# Fitting a minibinder to a Bifidobacterium Wbl protein

The surface covered by this binder was mostly helical, a patch of alanines and larger hydrophobic side chains with arginine and lysine alongside. It belonged to a 4Fe-4S Wbl-type domain-containing protein from Bifidobacterium. All structures and binding outcomes here were computed, not measured.

Target sequence: MNGRDMMPACARIAAVDPAMADRMWNTTTDDDGRDLVDERMRGKGRVLCAACPMRLDCISRALVNGWKDKAVYGGLDYASRWTLARLIARDLHIADGGLHRIPRSRVRDWLAEHPDWGERMRRDGRDYWRRTKRRQRSRREYTHDDPLSLPTEPVPKGLVQGSLF

Starting minibinder, 77 residues: MIDVAVTVAERREGESPEAFFERGQERADEVADELVREINELLEFAGLPYRAHVVFSGHAFGAKGRYPLRVRLRPAS

This is the structural model for those sequences.
Amino acid sequence: MNGRDMMPACARIAAVDPAMADRMWNTTTDDDGRDLVDERMRGKGRVLCAACPMRLDCISRALVNGWKDKAVYGGLDYASRWTLARLIARDLHIADGGLHRIPRSRVRDWLAEHPDWGERMRRDGRDYWRRTKRRQRSRREYTHDDPLSLPTEPVPKGLVQGSLF
Amino acid sequence: MIDVAVTVAERREGESPEAFFERGQERADEVADELVREINELLEFAGLPYRAHVVFSGHAFGAKGRYPLRVRLRPAS
Repeated sequence: MNGRDMMPACARIAAVDPAMADRMWNTTTDDDGRDLVDERMRGKGRVLCAACPMRLDCISRALVNGWKDKAVYGGLDYASRWTLARLIARDLHIADGGLHRIPRSRVRDWLAEHPDWGERMRRDGRDYWRRTKRRQRSRREYTHDDPLSLPTEPVPKGLVQGSLF
Repeated sequence: MIDVAVTVAERREGESPEAFFERGQERADEVADELVREINELLEFAGLPYRAHVVFSGHAFGAKGRYPLRVRLRPAS
């Protein structure tokens, strides 16, 4: 067998239909230049990634490089990757955003050693969302007429909410 | 197990909630069958030894016409 036999599904599809691959794992643009996400095609892409033998390598590469684009790597959008990176860093006792400082293989091995990583990621995402709402509600209760209580920039809801399936 | 949220129907003007729910249930079954066929064609094209099956259609449809379809991969027979 040659290297072509190890080609992932996304690469095989991109070779024959790059527009379809973009709809499944990337974004397209509307007439106004806004990014569009094809929900149905993204769902198909997620299933293909779940069947991909290179899934953990793909995820680990995206996490270590800290890619923030709206593309899908290993079935994960950015909000999922953000959540998973924080989870892994916490488990490895590394500061947030510090995965770029360790070998990709360490991240890949962590994923392989924790086959429930997807469930843990989804749970952490829901917990973060609940804590964010609680902090916002609590801050309103304590910031009546205090001019020194400046709002912090919240994590955008779209980056967390839509990807936690 | 892979959760796929898809929009299967949009409420028509004047449509009752009950009629919308019933139409949405039928449409959800159609969308699930279409999605599984499409995924399995892609799995075969990619040479992956799995086939997709739908095992659950959630009840979230009535609110927004969206269904959380649950897809499982099983070895190709």

The binder met this patch with its first helix, three strands and a loop. Each step made one or more substitutions in the baseline, meaning the best design up to that point.

1. The first step put glycine in place of Ile39, a residue of the binder's helix that rested against target Lys44 and Val47. With this substitution, predicted binding weakened. The model could no longer place the binder reliably. Glycine probably left a gap in the interface and made the helix more flexible.

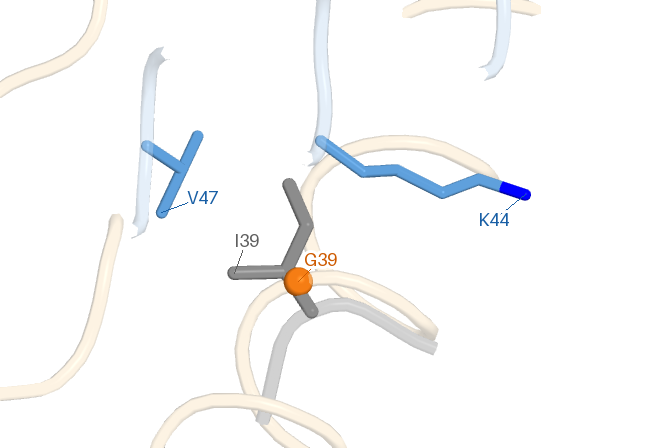
Glycine in place of binder Ile39, with the old side chain gray, the new residue orange, and target Lys44 and Val47 blue. In every panel, a dashed line is a polar contact in that particular model; the description keeps to bonds found in a majority of the models.

2. Four helix substitutions came together: alanine in place of Val31, lysine in place of Glu34, and valine in place of both Leu35 and Ala46. Val31 had grazed target Arg40, Glu34 had formed a salt bridge with it, and Leu35 and Ala46 had touched target Lys44 and Ala9, respectively. The prediction: likely a poorer binder than the baseline. No dependable complex emerged. Lysine near an arginine may have been repelled, but no single substitution could be blamed.

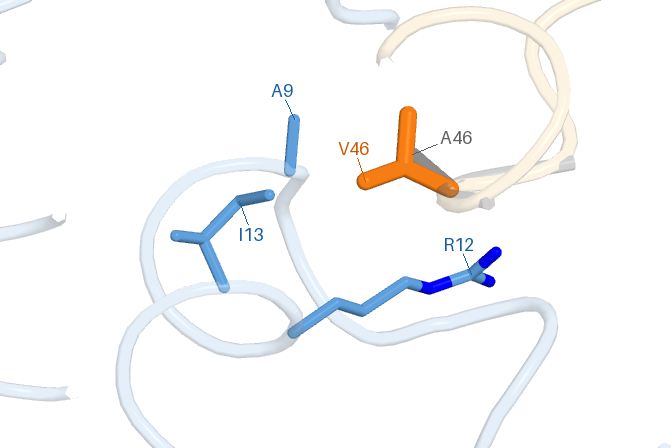
Valine in place of binder Ala46, with target Ala9, Arg12 and Ile13.

3. Next came tryptophan in place of Ile39, the binder's contact with target Lys44 and Val47. According to the model, this likely diminished binding greatly. The binder's placement was uncertain. Taken with the glycine result, this suggested a space suited to a medium-sized hydrophobic side chain.

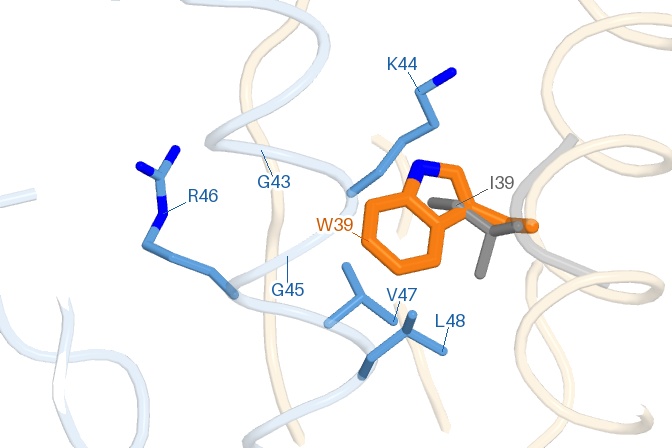
Tryptophan in place of binder Ile39, overlaid on the earlier pose, with target residues Gly43 through Leu48.

4. Arginine went in place of Leu43, a binder helix residue that leaned on target Leu48. The arginine variant was predicted to bind the target far worse. It had no convincing bound arrangement, plausibly because burying a charge against a hydrophobic patch is costly.

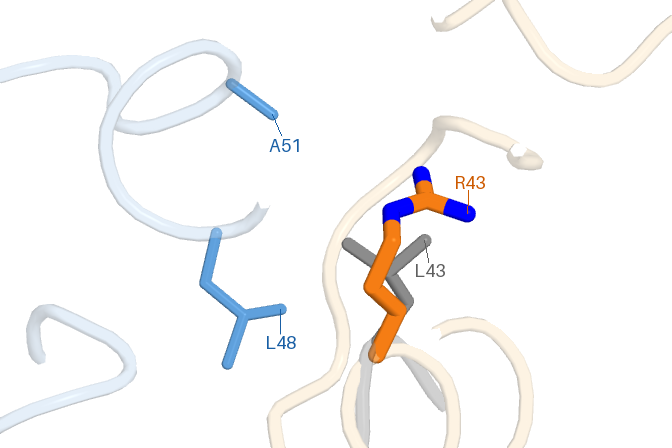
Arginine in place of binder Leu43, with target Leu48 and Ala51.

5. This step put leucine in place of Val6, aspartate in place of Leu42, serine in place of Leu48 and isoleucine in place of His53. Binder Val6 had brushed target Glu39, Leu42 had touched target Met24 and Leu48, and binder Leu48 had touched target Ala51. His53 had no lasting contact. Against the baseline, the set likely lost on predicted binding. The complex was unresolved. Making hydrophobic contact residues polar was a plausible cause, though the effects could not be separated.

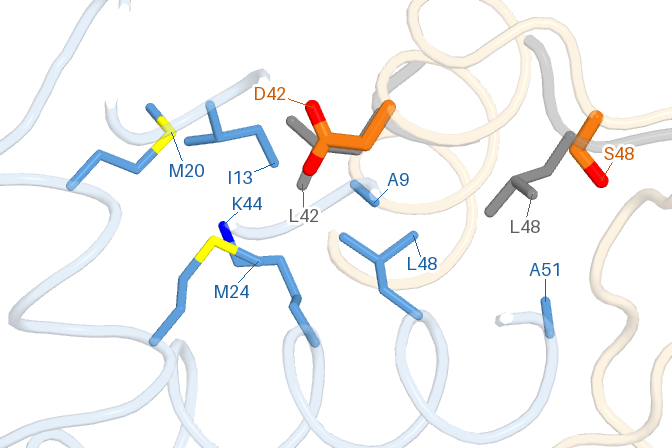
Aspartate in place of binder Leu42 and serine in place of binder Leu48, overlaid on the earlier pose, with target residues including Met24, Leu48 and Ala51.

6. Proline went in place of Leu42, where the binder's helix met target Met24 and Leu48. Grafting it onto the baseline greatly loosened the modelled grip on the target. No trustworthy placement remained. Proline lacks the backbone hydrogen that helical bonding needs, so it may have distorted the helix as well as removing leucine's contacts.

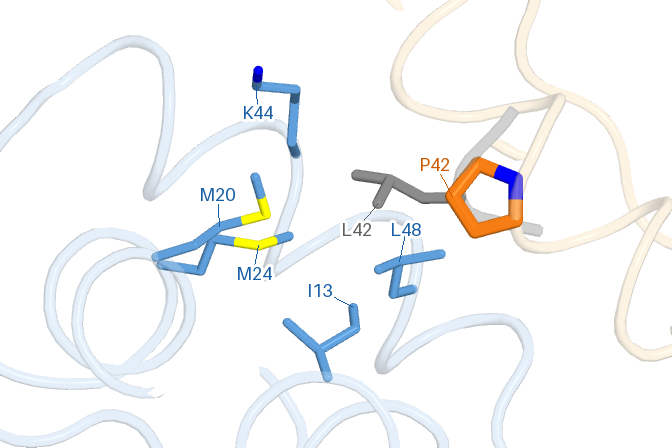
Proline in place of binder Leu42, overlaid on the earlier pose, with target residues including Met24, Lys44 and Leu48.

7. On the binder's first strand, leucine went in place of Val4, which lay against target Gly43. With this substitution, predicted binding held about steady, and the baseline stayed. Leucine kept that contact, while binder Leu35 gained one with target Arg40. The surface over the glycine apparently accepted either side chain.

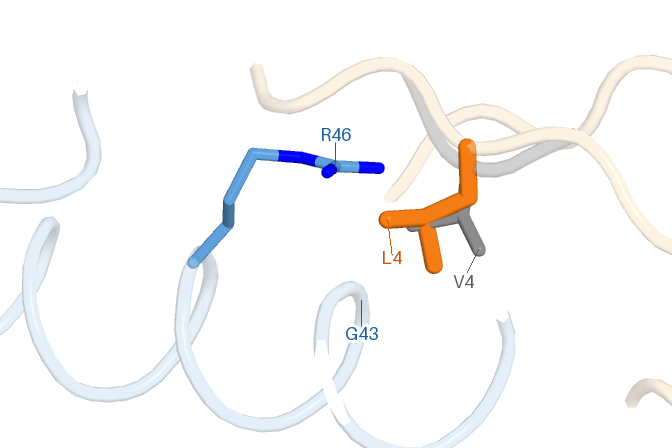
Leucine in place of binder Val4, with the old binder overlaid on the new pose beside target Gly43 and Arg46.

8. Valine went in place of Phe45, a binder helix residue whose ring covered target Arg12, Ile13 and Val16. The computed verdict: likely a poorer binder than the baseline. The model did not settle on a complex. Valine was probably too short to span the same surface.

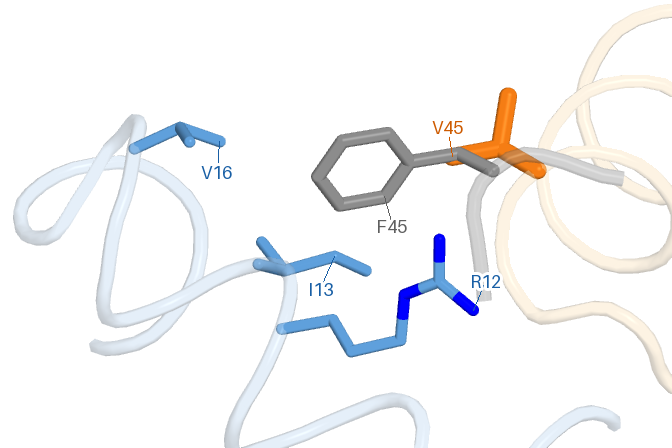
Valine in place of binder Phe45, with target Arg12, Ile13 and Val16.

9. Tyrosine went in place of Leu35, which rested on target Lys44. By the model's account, this likely enhanced binding, and the variant became the baseline. Tyr35 lay against target Arg40 and Lys44 and hydrogen-bonded to their backbone. The binder shifted, and its Glu34 lost the salt bridge to target Arg40. A ring for packing and a hydroxyl for hydrogen bonding seemed to outweigh that loss.

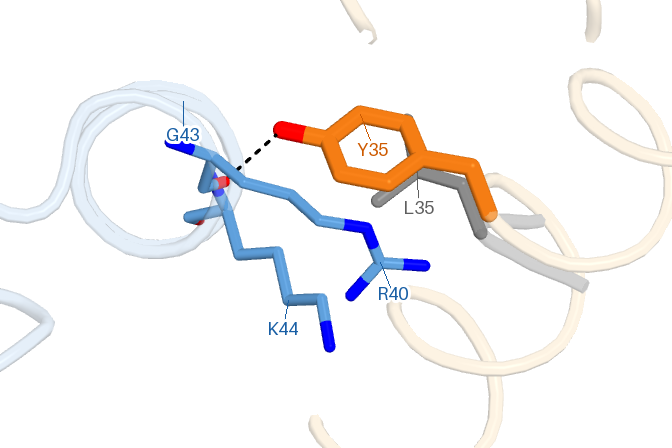
Tyrosine in place of binder Leu35, with the old binder overlaid on the new pose beside target Arg40, Gly43 and Lys44.

10. Proline went in place of the binder's Leu48, a loop residue touching target Ala51. The proline variant was expected to bind the target worse. It kept that contact, but the binder moved. Its Ala46 reached target Arg12 and Ile13, while its Phe45 lost target Arg12 and its Tyr50 lost target Ala51. A stiffer loop may have unseated its neighbours.

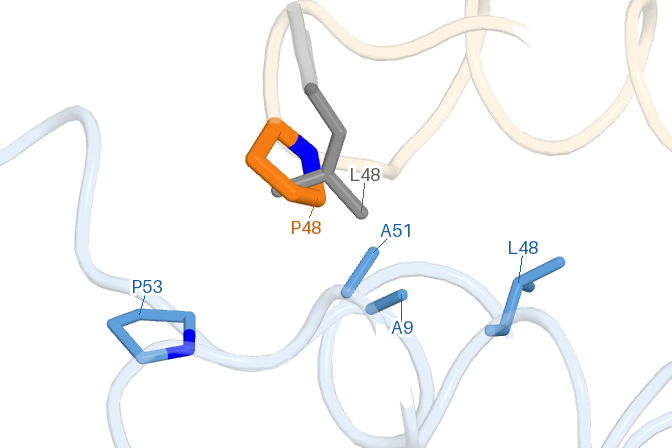
Proline in place of binder Leu48, with target Ala9, Leu48, Ala51 and Pro53.

11. Leucine in place of Val6 was now tried alone, at a strand position with no persistent target contact in this baseline. Against the baseline, it likely tied on predicted binding and was not kept. Leucine only grazed target Arg40, apparently too lightly to matter.

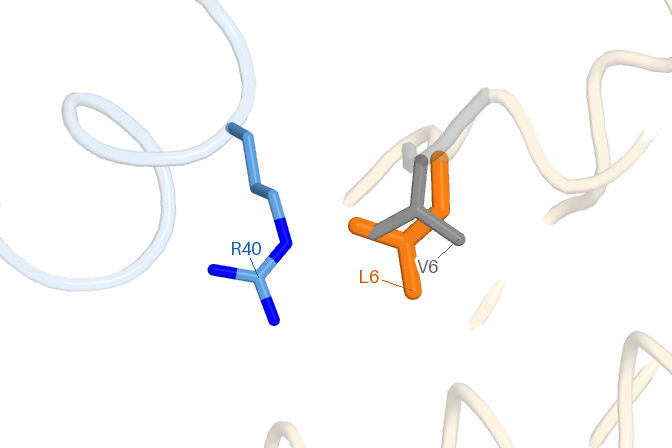
Leucine in place of binder Val6, with target Arg40.

12. On the binder's third strand, proline went in place of Leu73, which covered target Ala50 and Ala51. Adding it to the baseline loosened the predicted grip. The binder shifted, and Pro73 made no stable target contact. Lost packing and proline's poor fit in strands could both have contributed.

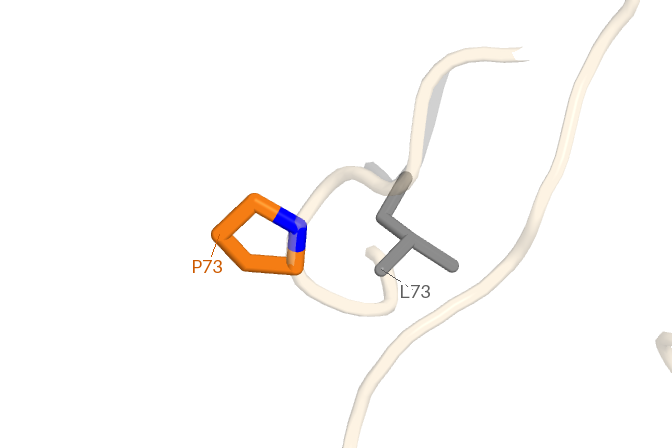
Proline in place of binder Leu73, with the old binder overlaid on the new pose.

13. Tyrosine went in place of His59, a binder loop residue without a regular partner on the target. With this substitution, computed binding stayed about level, and the baseline was unchanged. The pose shifted, but tyrosine found no steady partner either, which probably explained the tie.

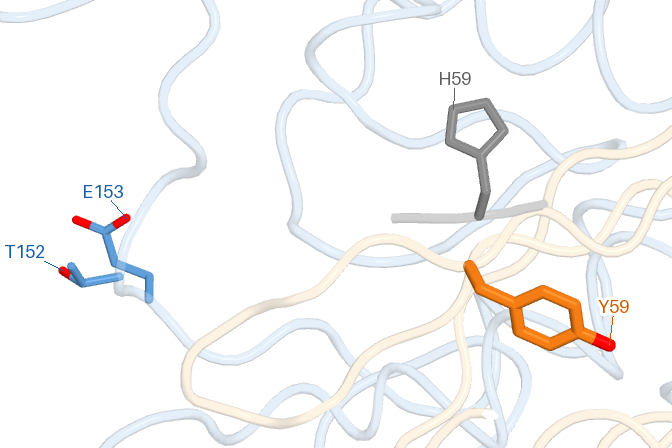
Tyrosine in place of binder His59, with target Thr152 and Glu153.

14. Serine went in place of Phe21, a binder helix residue that made no sustained target contact. The prediction: likely a far better binder than the baseline, which it replaced. The binder repositioned, yet serine had no sustained contact either. The contacts did not explain this gain.

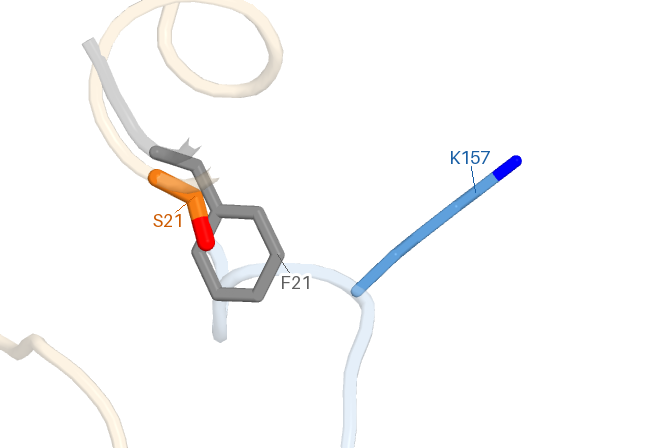
Serine in place of binder Phe21, with the old binder overlaid on the new pose and target Lys157 shown.

15. This step combined isoleucine in place of Val4, valine in place of Ala5, leucine in place of Val6 and valine in place of Ala46. Binder Val4 had touched target Gly43 and Ala46 had touched target Ala9, while the others lacked steady contacts. From what the model said, the set likely enhanced binding, and it became the baseline. In a shifted pose, binder Ile4 still met target Gly43, Val5 stayed unengaged and Leu6 brushed target Arg40. Binder Val46 reached target Ala9, Arg12 and Ile13, while Phe45 lost target Arg12. Fuller packing by Val46 may have helped, but that substitution was never tested alone and had also been in the losing set of step 2.

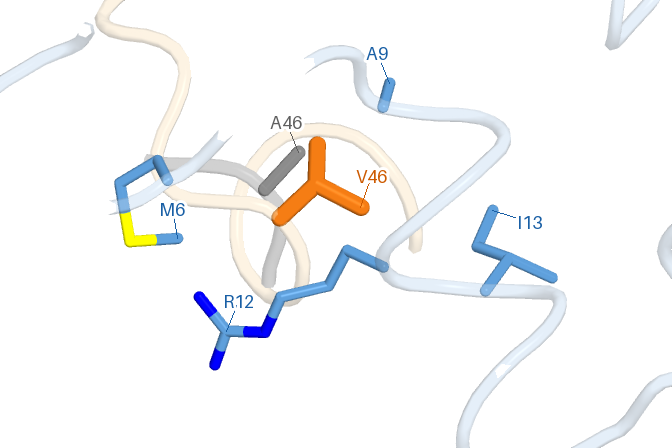
Valine in place of binder Ala46, with the old binder overlaid on the new pose beside target Met6, Ala9, Arg12 and Ile13.

16. Aspartate went in place of Tyr35, which lay against target Arg40 and Lys44 and bonded to their backbone. The aspartate variant was predicted to bind worse. Asp35 touched both residues and formed salt bridges with them, but the backbone bonds were gone. The binder's first strand also rearranged its contacts, with Ile4 moving from target Gly43 to Val47 and Ala50. Charge pairing apparently could not replace tyrosine's fit.

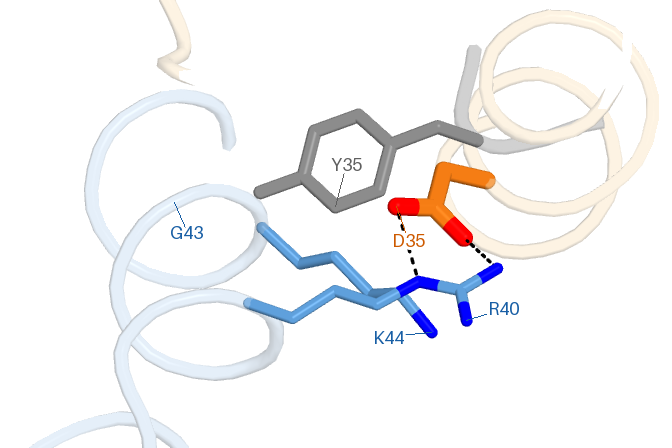
Aspartate in place of binder Tyr35, with target Arg40, Gly43 and Lys44.

17. Aspartate went in place of Met1, at the binder's tip, which had no consistent target contact. Against the baseline, it likely lost on predicted binding by a wide margin. Asp1 found no steady partner, but the pose changed. Binder Ile4 moved to target Val47 and Ala50, and binder Leu6 took over target Gly43. Binder Ile2 lost target Val47, and Asp3 lost its backbone hydrogen bond to target Arg46. The new charge may have indirectly caused the strand to slide.

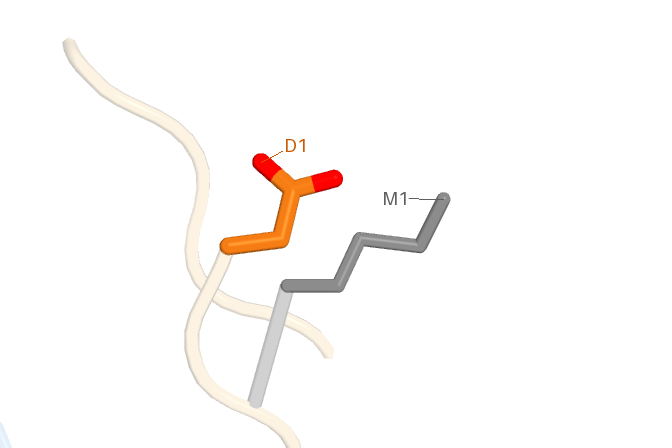
Aspartate in place of binder Met1, with the old binder overlaid on the new pose.

The best design came from step 15 and carried Ile4, Val5, Leu6, Ser21, Tyr35 and Val46. It was predicted to bind far better than the start, with a confidently modelled interface.

Final sequence: MIDIVLTVAERREGESPEAFSERGQERADEVADEYVREINELLEFVGLPYRAHVVFSGHAFGAKGRYPLRVRLRPAS

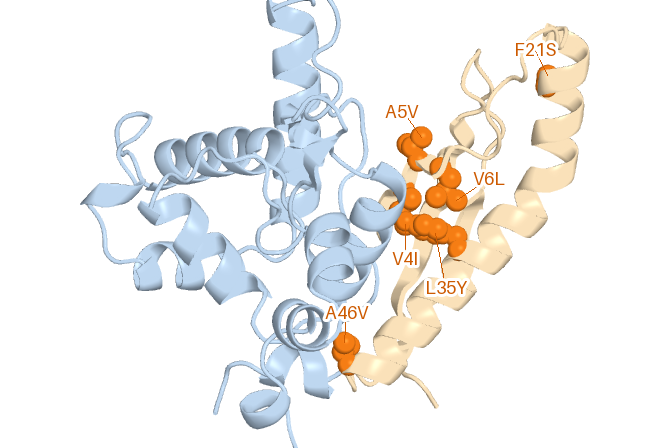
The whole final complex, with the target pale blue, the binder pale orange and side chains that differ from the start as orange spheres.

For this target, the predictions favored a hydrophobic helix face. Medium-sized aliphatic side chains at binder Ile39, Leu42 and Leu43 covered target Met24, Lys44, Val47 and Leu48. The binder's Phe45 ring and smaller Val46 together covered target Ala9, Arg12, Ile13 and Val16. At target Arg40 and Lys44, the preferred arrangement paired salt bridges from binder Glu38 with tyrosine at position 35, which outperformed both leucine and aspartate.

Around that helix, the favored design kept binder Leu48, Tyr50 and Leu73 over target Ala51. Its first strand placed aliphatic Ile2 on target Val47 and Ala50 and Ile4 on target Gly43, with a backbone hydrogen bond linking binder Asp3 and target Arg46. The predictions also favored serine over phenylalanine at binder position 21, for reasons the contacts left open. In the binder, they argued against glycine or tryptophan at 39, arginine at 43, valine at 45, aspartate at 1 or 35, and proline at 42, 48 or 73.